# A nanobody against the PqqD chaperone

The binder covers a mostly helical surface of PqqD, the pyrroloquinoline quinone biosynthesis peptide chaperone from an unclassified Caballeronia. Hydrophobic side chains lie there among charged ones, with loops alongside. All structures and binding effects described here are computed, not measured.

Target sequence: MNIPMARARPRLRAPFRIEWDAYRRTVAIVHPLGRAELNRSAGEILSLCDGTRALDDIIDALEARFHATGLAADVSRFIDEARSRGWLD

Starting nanobody (VHH): QVQLVESGGGLVQPGGSLRLSCAASRSISDMDRVGWYRQAPGKERESVASHILWDLKYYADSVKGRFTISRDNAKNTVYLQMNSLKPEDTAVYYCTTFDWEKGEESWGQGTQVTVSS

The two are predicted to dock like this:
């Protein structure tokens, strides 16, 4: 039984979007009925969730972006939470 | 580097409670991870509880339902409430912070927790 393709590429669900405010240096996840402010790194994670990247590719991109290792567990936990909140497919 | 000072450890009987505190030398509100790890003698350090990213709370399976992490950003302090303690919770508990953008991972000196009858 091969089901791994069904969960391979996180994607932000419509109509959610990520809004960056360069002036205030803030980021939020936005829905027509409301918004919630995020930490900037969470916004970067969600901006990579466009349906084109597997989880491992998202983690690799973030580790390259931050010149860091050891992000995998935190990123994975965040993505699981975002799915449970209905932000990601 | 952030300086982190843990307190609140000690000797407690099985089933007892302790509350750990960690005072940070500067703001922790922008940290990508703030939390608690522990290390028992002869074992690898393990994650216990963390606030990660936005405000997600993570707990290791072995402590779920018994431990609660909280923080007071105005006081630059993070807490670990430990209830229903078991002998296997015996370890040195470390406070840690991680700022991804700066590449700064900081650790406290640790506080000993001993659960013994």
């Amino acid at each position: 039984m091969n089901i791994p393709m069904a969960r391979a590429r996180p994607r932000l669900r419509a109509p959610f979007r990520i809004e960056w405010d360069a002036y205030r240096r803030t980021v939020a996840i936005v829905h027509p009925l409301g918004r919630a402010e995020l930490n900037r790194s969470a916004g970067e994670i969600l901006s990579l969730c466009d349906g084109t990247r597997a989880l491992d590719d998202i983690i690799d991109a973030l580790e390259a972006r931050f010149h860091a290792t050891g992000l995998a567990a935190d990123v994975s936990r965040f993505i699981d939470e975002a799915r449970s909140r209905g932000w990601l497919d | 580097q952030v300086q982190l000072v843990e307190s609140g450890g000690g000797l407690v009987q099985p089933g007892g409670s302790l509350r750990l505190s960690c005072a940070a030398s500067r703001s922790i509100s922008d940290m990508d991870r703030v939390g608690w790890y522990r290390q028992a003698p002869g074992k690898e350090r393990e994650s216990v509880a963390s606030h990660i990213l936005w405000d997600l709370k993570y707990y290791a399976d072995s402590v779920k339902g018994r431990f609660t992490i909280s923080r007071d950003n105005a006081k630059n302090t993070v807490y670990l409430q430990m209830n229903s303690l078991k002998p296997e919770d015996t370890a040195v508990y470390y406070c840690t912070t991680f700022d991804w953008e700066k590449g700064e991972e900081s650790w406290g000196q640790g506080t000993q927790v001993t659960v013994s009858s």

Numbering is sequential along each chain, rather than by an antibody scheme. The target presents hydrophobic I45, F66, L71, V75 and F78, acidic D74 and E81, and basic R65 and R77. Mutations always refer to the binder, and each step is compared with the parent sequence, the best design up to that point.

## Step 1: E105R

E105, in CDR3, has no steady contact with the target. Predicted binding is improved. Arginine hydrogen-bonds to the backbone of target loop residue T69, probably supplying a donor that glutamate lacks. E105R joins the parent sequence.

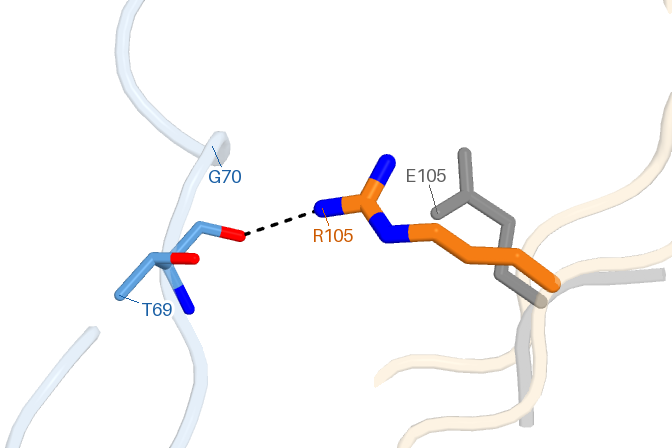
E105R near target T69 and G70, with the old side chain gray, the new one orange and target residues blue. These views use one predicted model apiece and draw its polar contacts as dashes; the text counts only contacts that most of the models share.

## Step 2: I52H

I52, in CDR2, rests against target D74 and R77. The variant is far less likely to bind, by the model, and cannot be placed reliably. A polar ring may fit poorly where isoleucine lies along these side chains. I52 stays.

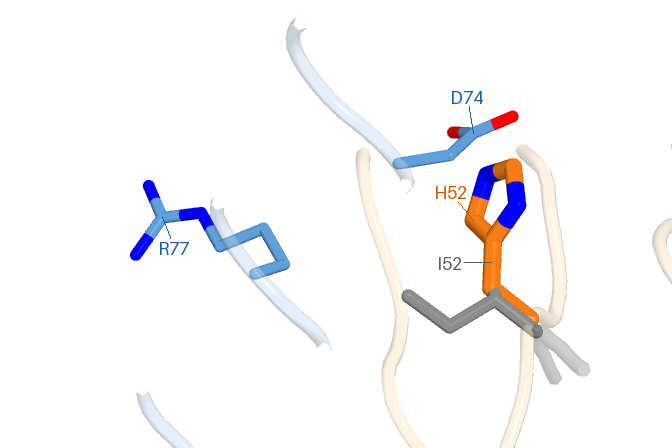
I52H beside target D74 and R77.

## Step 3: Y58K/E101N

Y58 in CDR2 lies against target R77 and hydrogen-bonds to it, while E101 in CDR3 forms a salt bridge with R65 and touches F66. Predicted binding is sharply reduced, leaving the pose uncertain. Lysine could repel R77 and asparagine cannot form the salt bridge, so either may be responsible. Neither is kept.

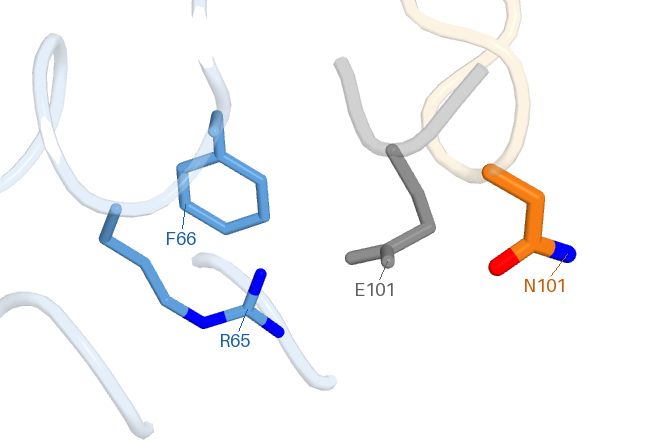
E101N overlaid on the parent pose, with target R65 and F66.

## Step 4: L56W/W100V

L56 in CDR2 touches target R77 and E81. W100 in CDR3 nestles among S41, I45, F66, L71, D74 and V75. The model rates binding much less likely and finds no dependable orientation. Valine probably underfills the hydrophobic patch, though added bulk at 56 may also matter. The parent sequence stands.

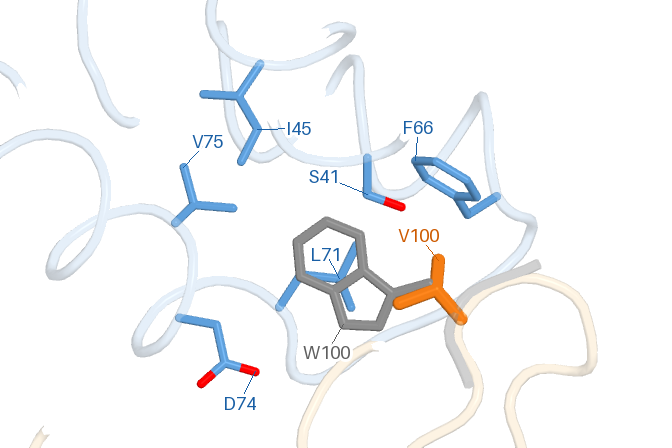
W100V on the parent pose, among target S41, I45, F66, L71, D74 and V75.

## Step 5: R33T/F98W

R33 in CDR1 forms a salt bridge with target D74, and F98 in CDR3 leans on L71. Predicted binding is greatly reduced, and the pair is dropped. With no trustworthy complex to inspect, lost charge and an oversized ring are both plausible causes.

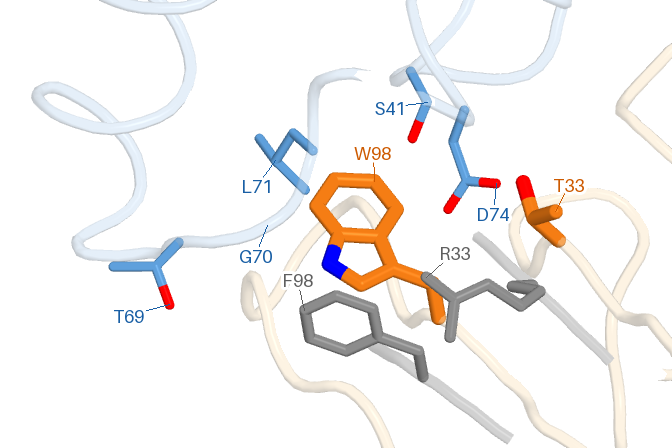
R33T/F98W with target S41, T69, G70, L71 and D74.

## Step 6: R33Y

Only R33, the partner of target D74, changes here. By the model, binding becomes far less likely and the placement unreliable. Tyrosine is neutral, which suggests that the positive charge matters. Arginine remains.

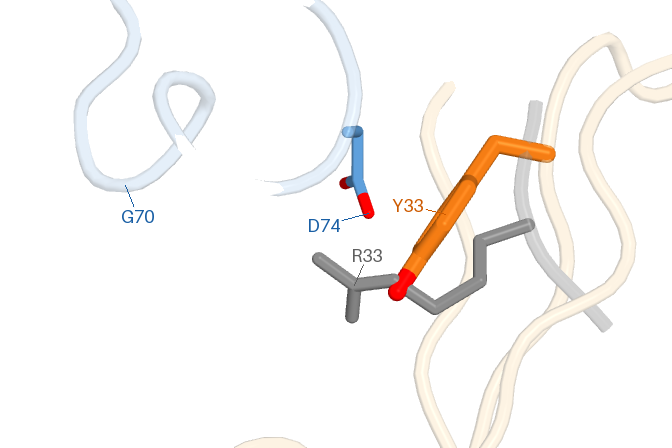
R33Y near target G70 and D74.

## Step 7: W54P/W100S

W54 in CDR2 contacts target L38, F78, R85 and W87 in the parent sequence, while W100 covers the patch around I45 and F66. Predicted binding is heavily reduced, with no settled pose. Serine offers little hydrophobic surface and proline may distort CDR2, but their effects cannot be separated. Both are discarded.

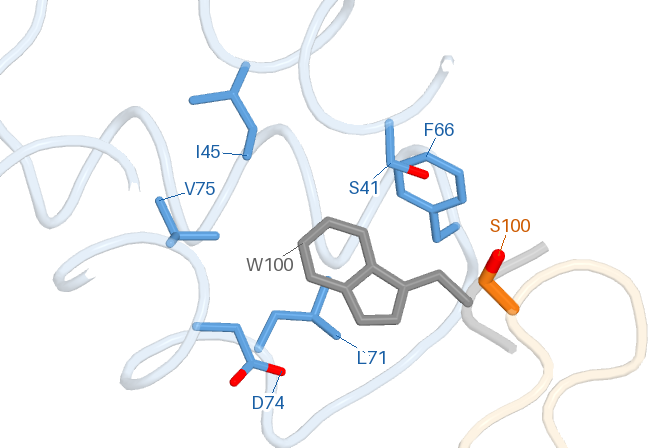
W100S superimposed on the parent pose, with target S41, I45, F66, L71, D74 and V75.

## Step 8: I52V/L56Y

Both I52 and L56 touch target R77, with I52 also meeting D74 and L56 meeting E81. This variant is much less likely to bind, by the model, and is set aside. Its geometry is uncertain, but shrinking one side chain and enlarging the other may spoil the fit around R77.

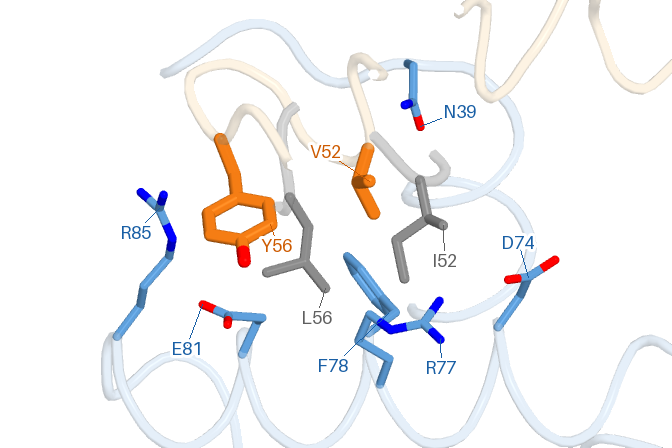
I52V/L56Y with target N39, D74, R77, F78, E81 and R85.

## Step 9: F98I

F98 sits against target L71. Predicted binding is strongly reduced, and no convincing arrangement emerges. Isoleucine is also hydrophobic, so the ring's shape or reach probably matters, perhaps also in supporting CDR3. F98 is retained.

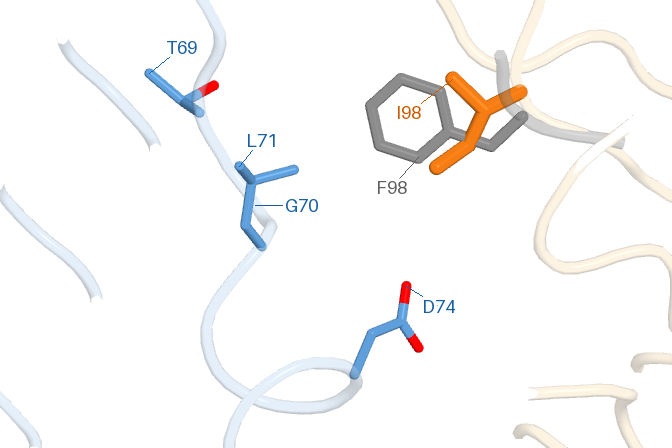
F98I placed on the parent pose, near target T69, G70, L71 and D74.

## Step 10: L56F/R105W

L56 lies along target R77 and E81, and R105 bonds to the T69 backbone. The model makes binding far less likely and leaves the complex ill-defined. Crowding at 56 or loss of the arginine's hydrogen bond could explain this. Neither mutation advances.

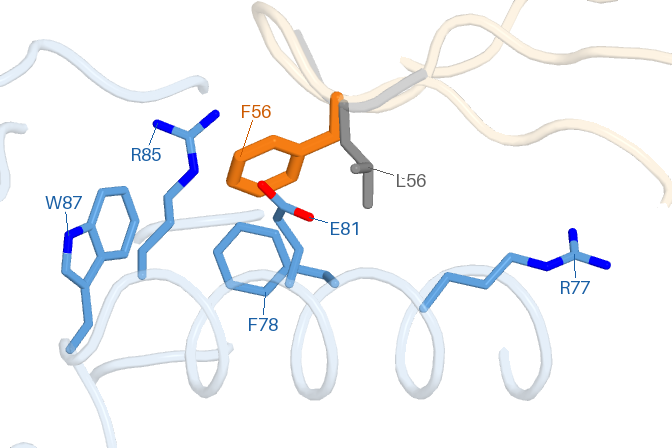
L56F overlaid on the parent pose, with target R77, F78, E81, R85 and W87.

## Step 11: W54V/R105T

W54 reaches target L38, F78, R85 and W87, while R105 reaches T69. Predicted binding is greatly reduced, with no reliable placement. Threonine is probably too short to bond to T69, although valine may contribute too. The parent sequence carries on.

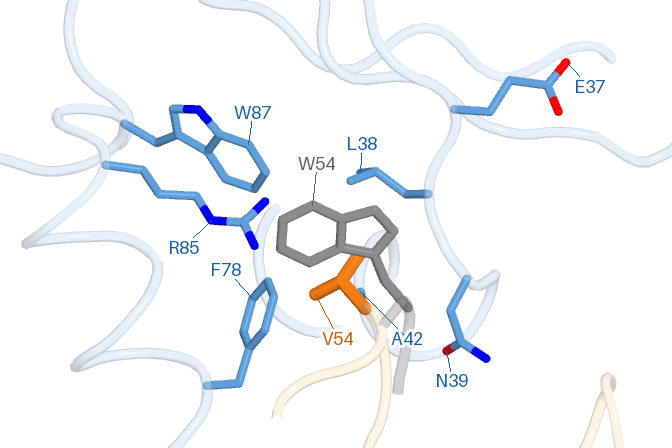
W54V with target E37, L38, N39, A42, F78, R85 and W87.

## Step 12: R33A/L56P

R33 pairs with target D74, and L56 borders R77 and E81. Binding is much less likely, by the model, which cannot settle on an orientation. Alanine removes the charge, and proline may additionally strain CDR2. Both are left behind.

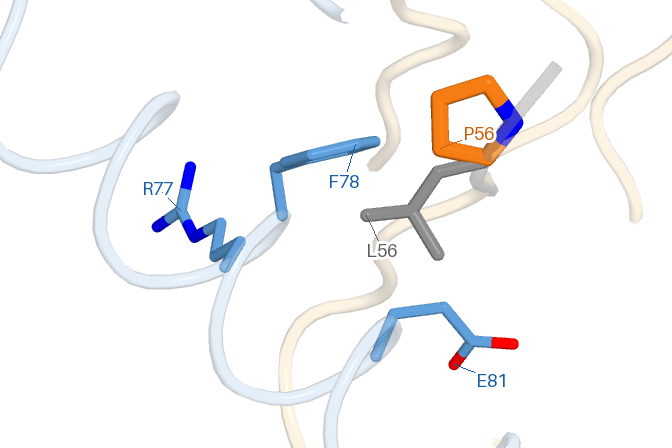
L56P on the parent pose, beside target R77, F78 and E81.

## Step 13: R33P

The arginine bridging to target D74 is again changed alone. Predicted binding is steeply reduced and the pose is doubtful. Like tyrosine, proline cannot pair with the acid, and it may also bend CDR1. R33 stays.

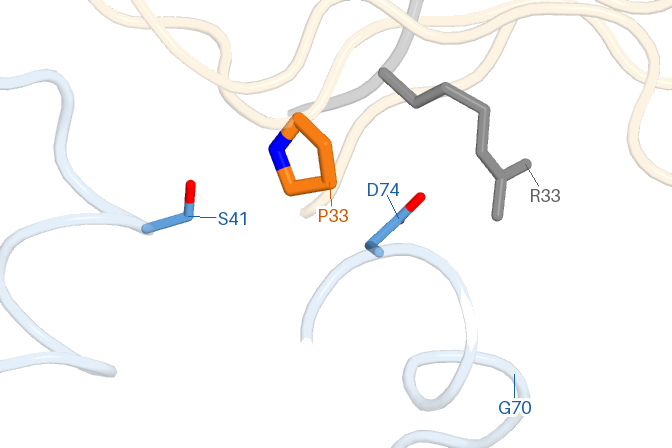
R33P near target S41, G70 and D74.

## Step 14: D30E/Y58D

D30 in CDR1 only grazes target N39, while Y58 rests on R77 and hydrogen-bonds to it. Predicted binding is essentially unchanged. E30 makes no lasting contact, and D58 forms a salt bridge with R77 that may compensate for the lost ring. The pair is not carried forward.

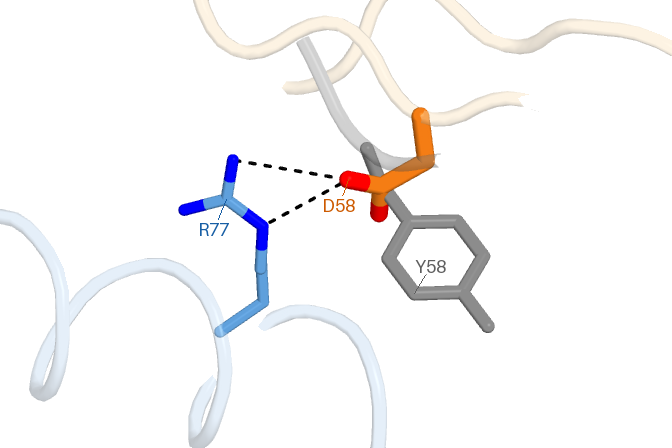
Y58D facing target R77.

## Step 15: L53F

L53 in CDR2 sits against target S41, I45 and F78. The variant is more likely to bind, by the model. Phenylalanine keeps those contacts and adds N39, A42 and D74, apparently filling the space between the helices more fully. Neighboring binder W54 gains E37 and loses R85 and W87. L53F enters the parent sequence.

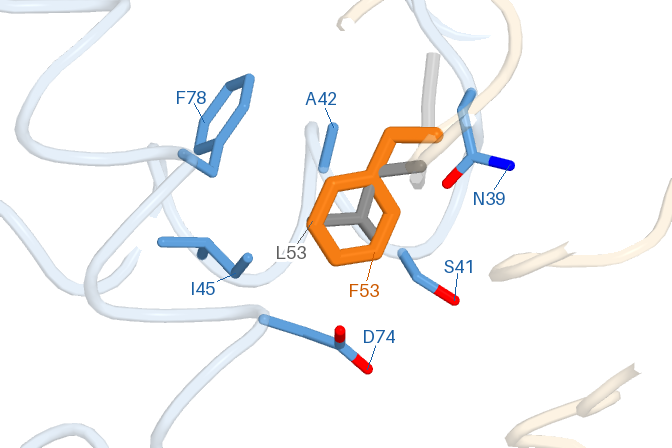
L53F among target N39, S41, A42, I45, D74 and F78.

## Step 16: R33Y/R105Q

R33 still pairs with target D74, and R105 with the T69 backbone. Predicted binding is sharply reduced, without a credible pose. R33Y alone did the same in step 6, so this says little about glutamine. Both arginines remain.

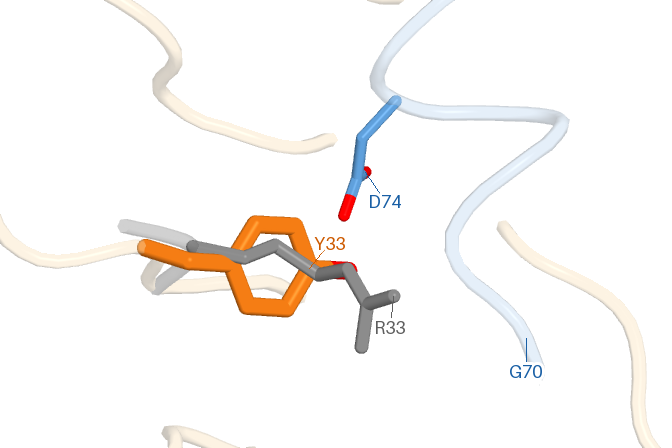
R33Y superimposed on the parent pose, near target G70 and D74.

## Step 17: R33K/W54R

R33 bridges to target D74, and W54 now lies against E37, L38 and N39. Predicted binding is improved, and both mutations join the parent sequence. K33 keeps the salt bridge and rests against D74, though it comes near the like charge of R77. R54 touches only N39, while binder W100 loses contact with D74 and E101 with F66. Preserving the charge probably makes lysine acceptable, but the contacts do not explain the gain, and neither mutation can be credited alone.

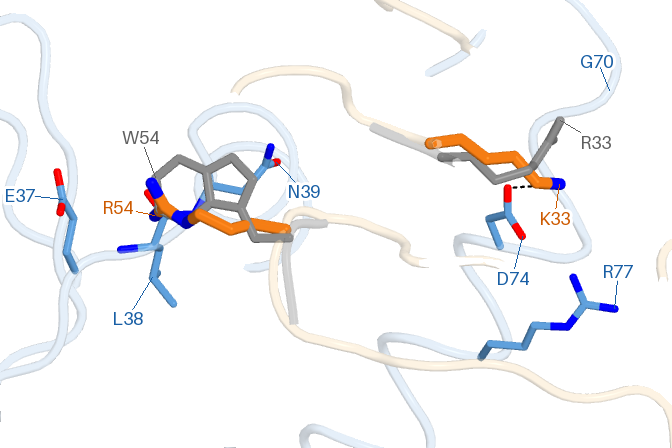
R33K/W54R with target E37, L38, N39, G70, D74 and R77.

## Step 18: D32S/F53W

D32 in CDR1 hydrogen-bonds to target N39 and S41, and F53 fills the space by A42, I45 and F78. By the model, binding is far less likely and the orientation unresolved. Serine may lose the hydrogen bonds, or tryptophan may overfill the space. Neither is adopted.

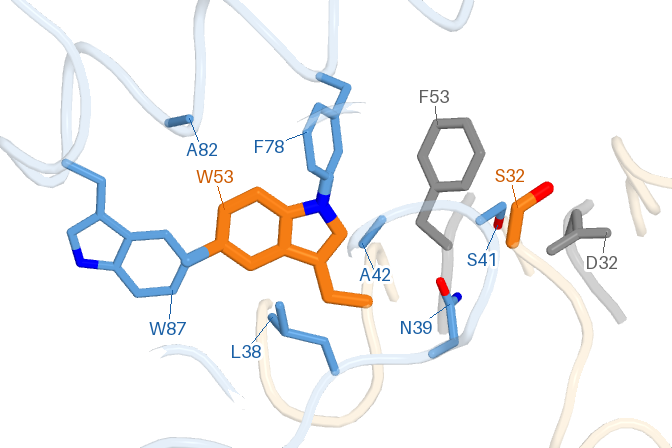
D32S/F53W with target L38, N39, S41, A42, F78, A82 and W87.

## The final design

The best design comes from step 17 and carries R33K/L53F/W54R/E105R. Its predicted binding is greatly improved over the start, and the model is confident of its interface.

Final sequence: QVQLVESGGGLVQPGGSLRLSCAASRSISDMDKVGWYRQAPGKERESVASHIFRDLKYYADSVKGRFTISRDNAKNTVYLQMNSLKPEDTAVYYCTTFDWEKGERSWGQGTQVTVSS

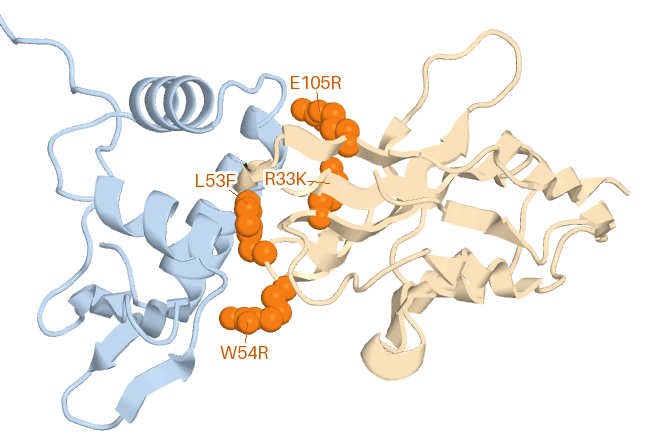
The whole final complex, with the target pale blue, the binder pale orange and side chains that differ from the start as orange spheres.

## What this target wants

The predictions favor an aromatic center: binder F53 against target I45 and F78, F98 against L71, and W100 among I45, F66, L71 and V75. The evidence is direct at 53 and 98, where phenylalanine does better than leucine and isoleucine, respectively. Small residues at 100 fare badly, though only paired mutations test them.

Around that center, the model favors lysine or arginine at 33 for target D74, and arginine at 105 for the T69 backbone. Binder D32 bonds to N39 and S41, and E101 pairs with R65, though neither is tested alone. Aliphatic I52 and L56 flank target R77, which accepts tyrosine at 58 or, alongside D30E, aspartate. Position 54 need not be aromatic, at least with F53 and K33 present.

The predictions argue most clearly against a neutral residue at 33, histidine at 52 and isoleucine at 98. Paired mutations also suggest caution with aromatics at 56, proline in CDR2, tryptophan at 53 and lysine at 58 facing target R77.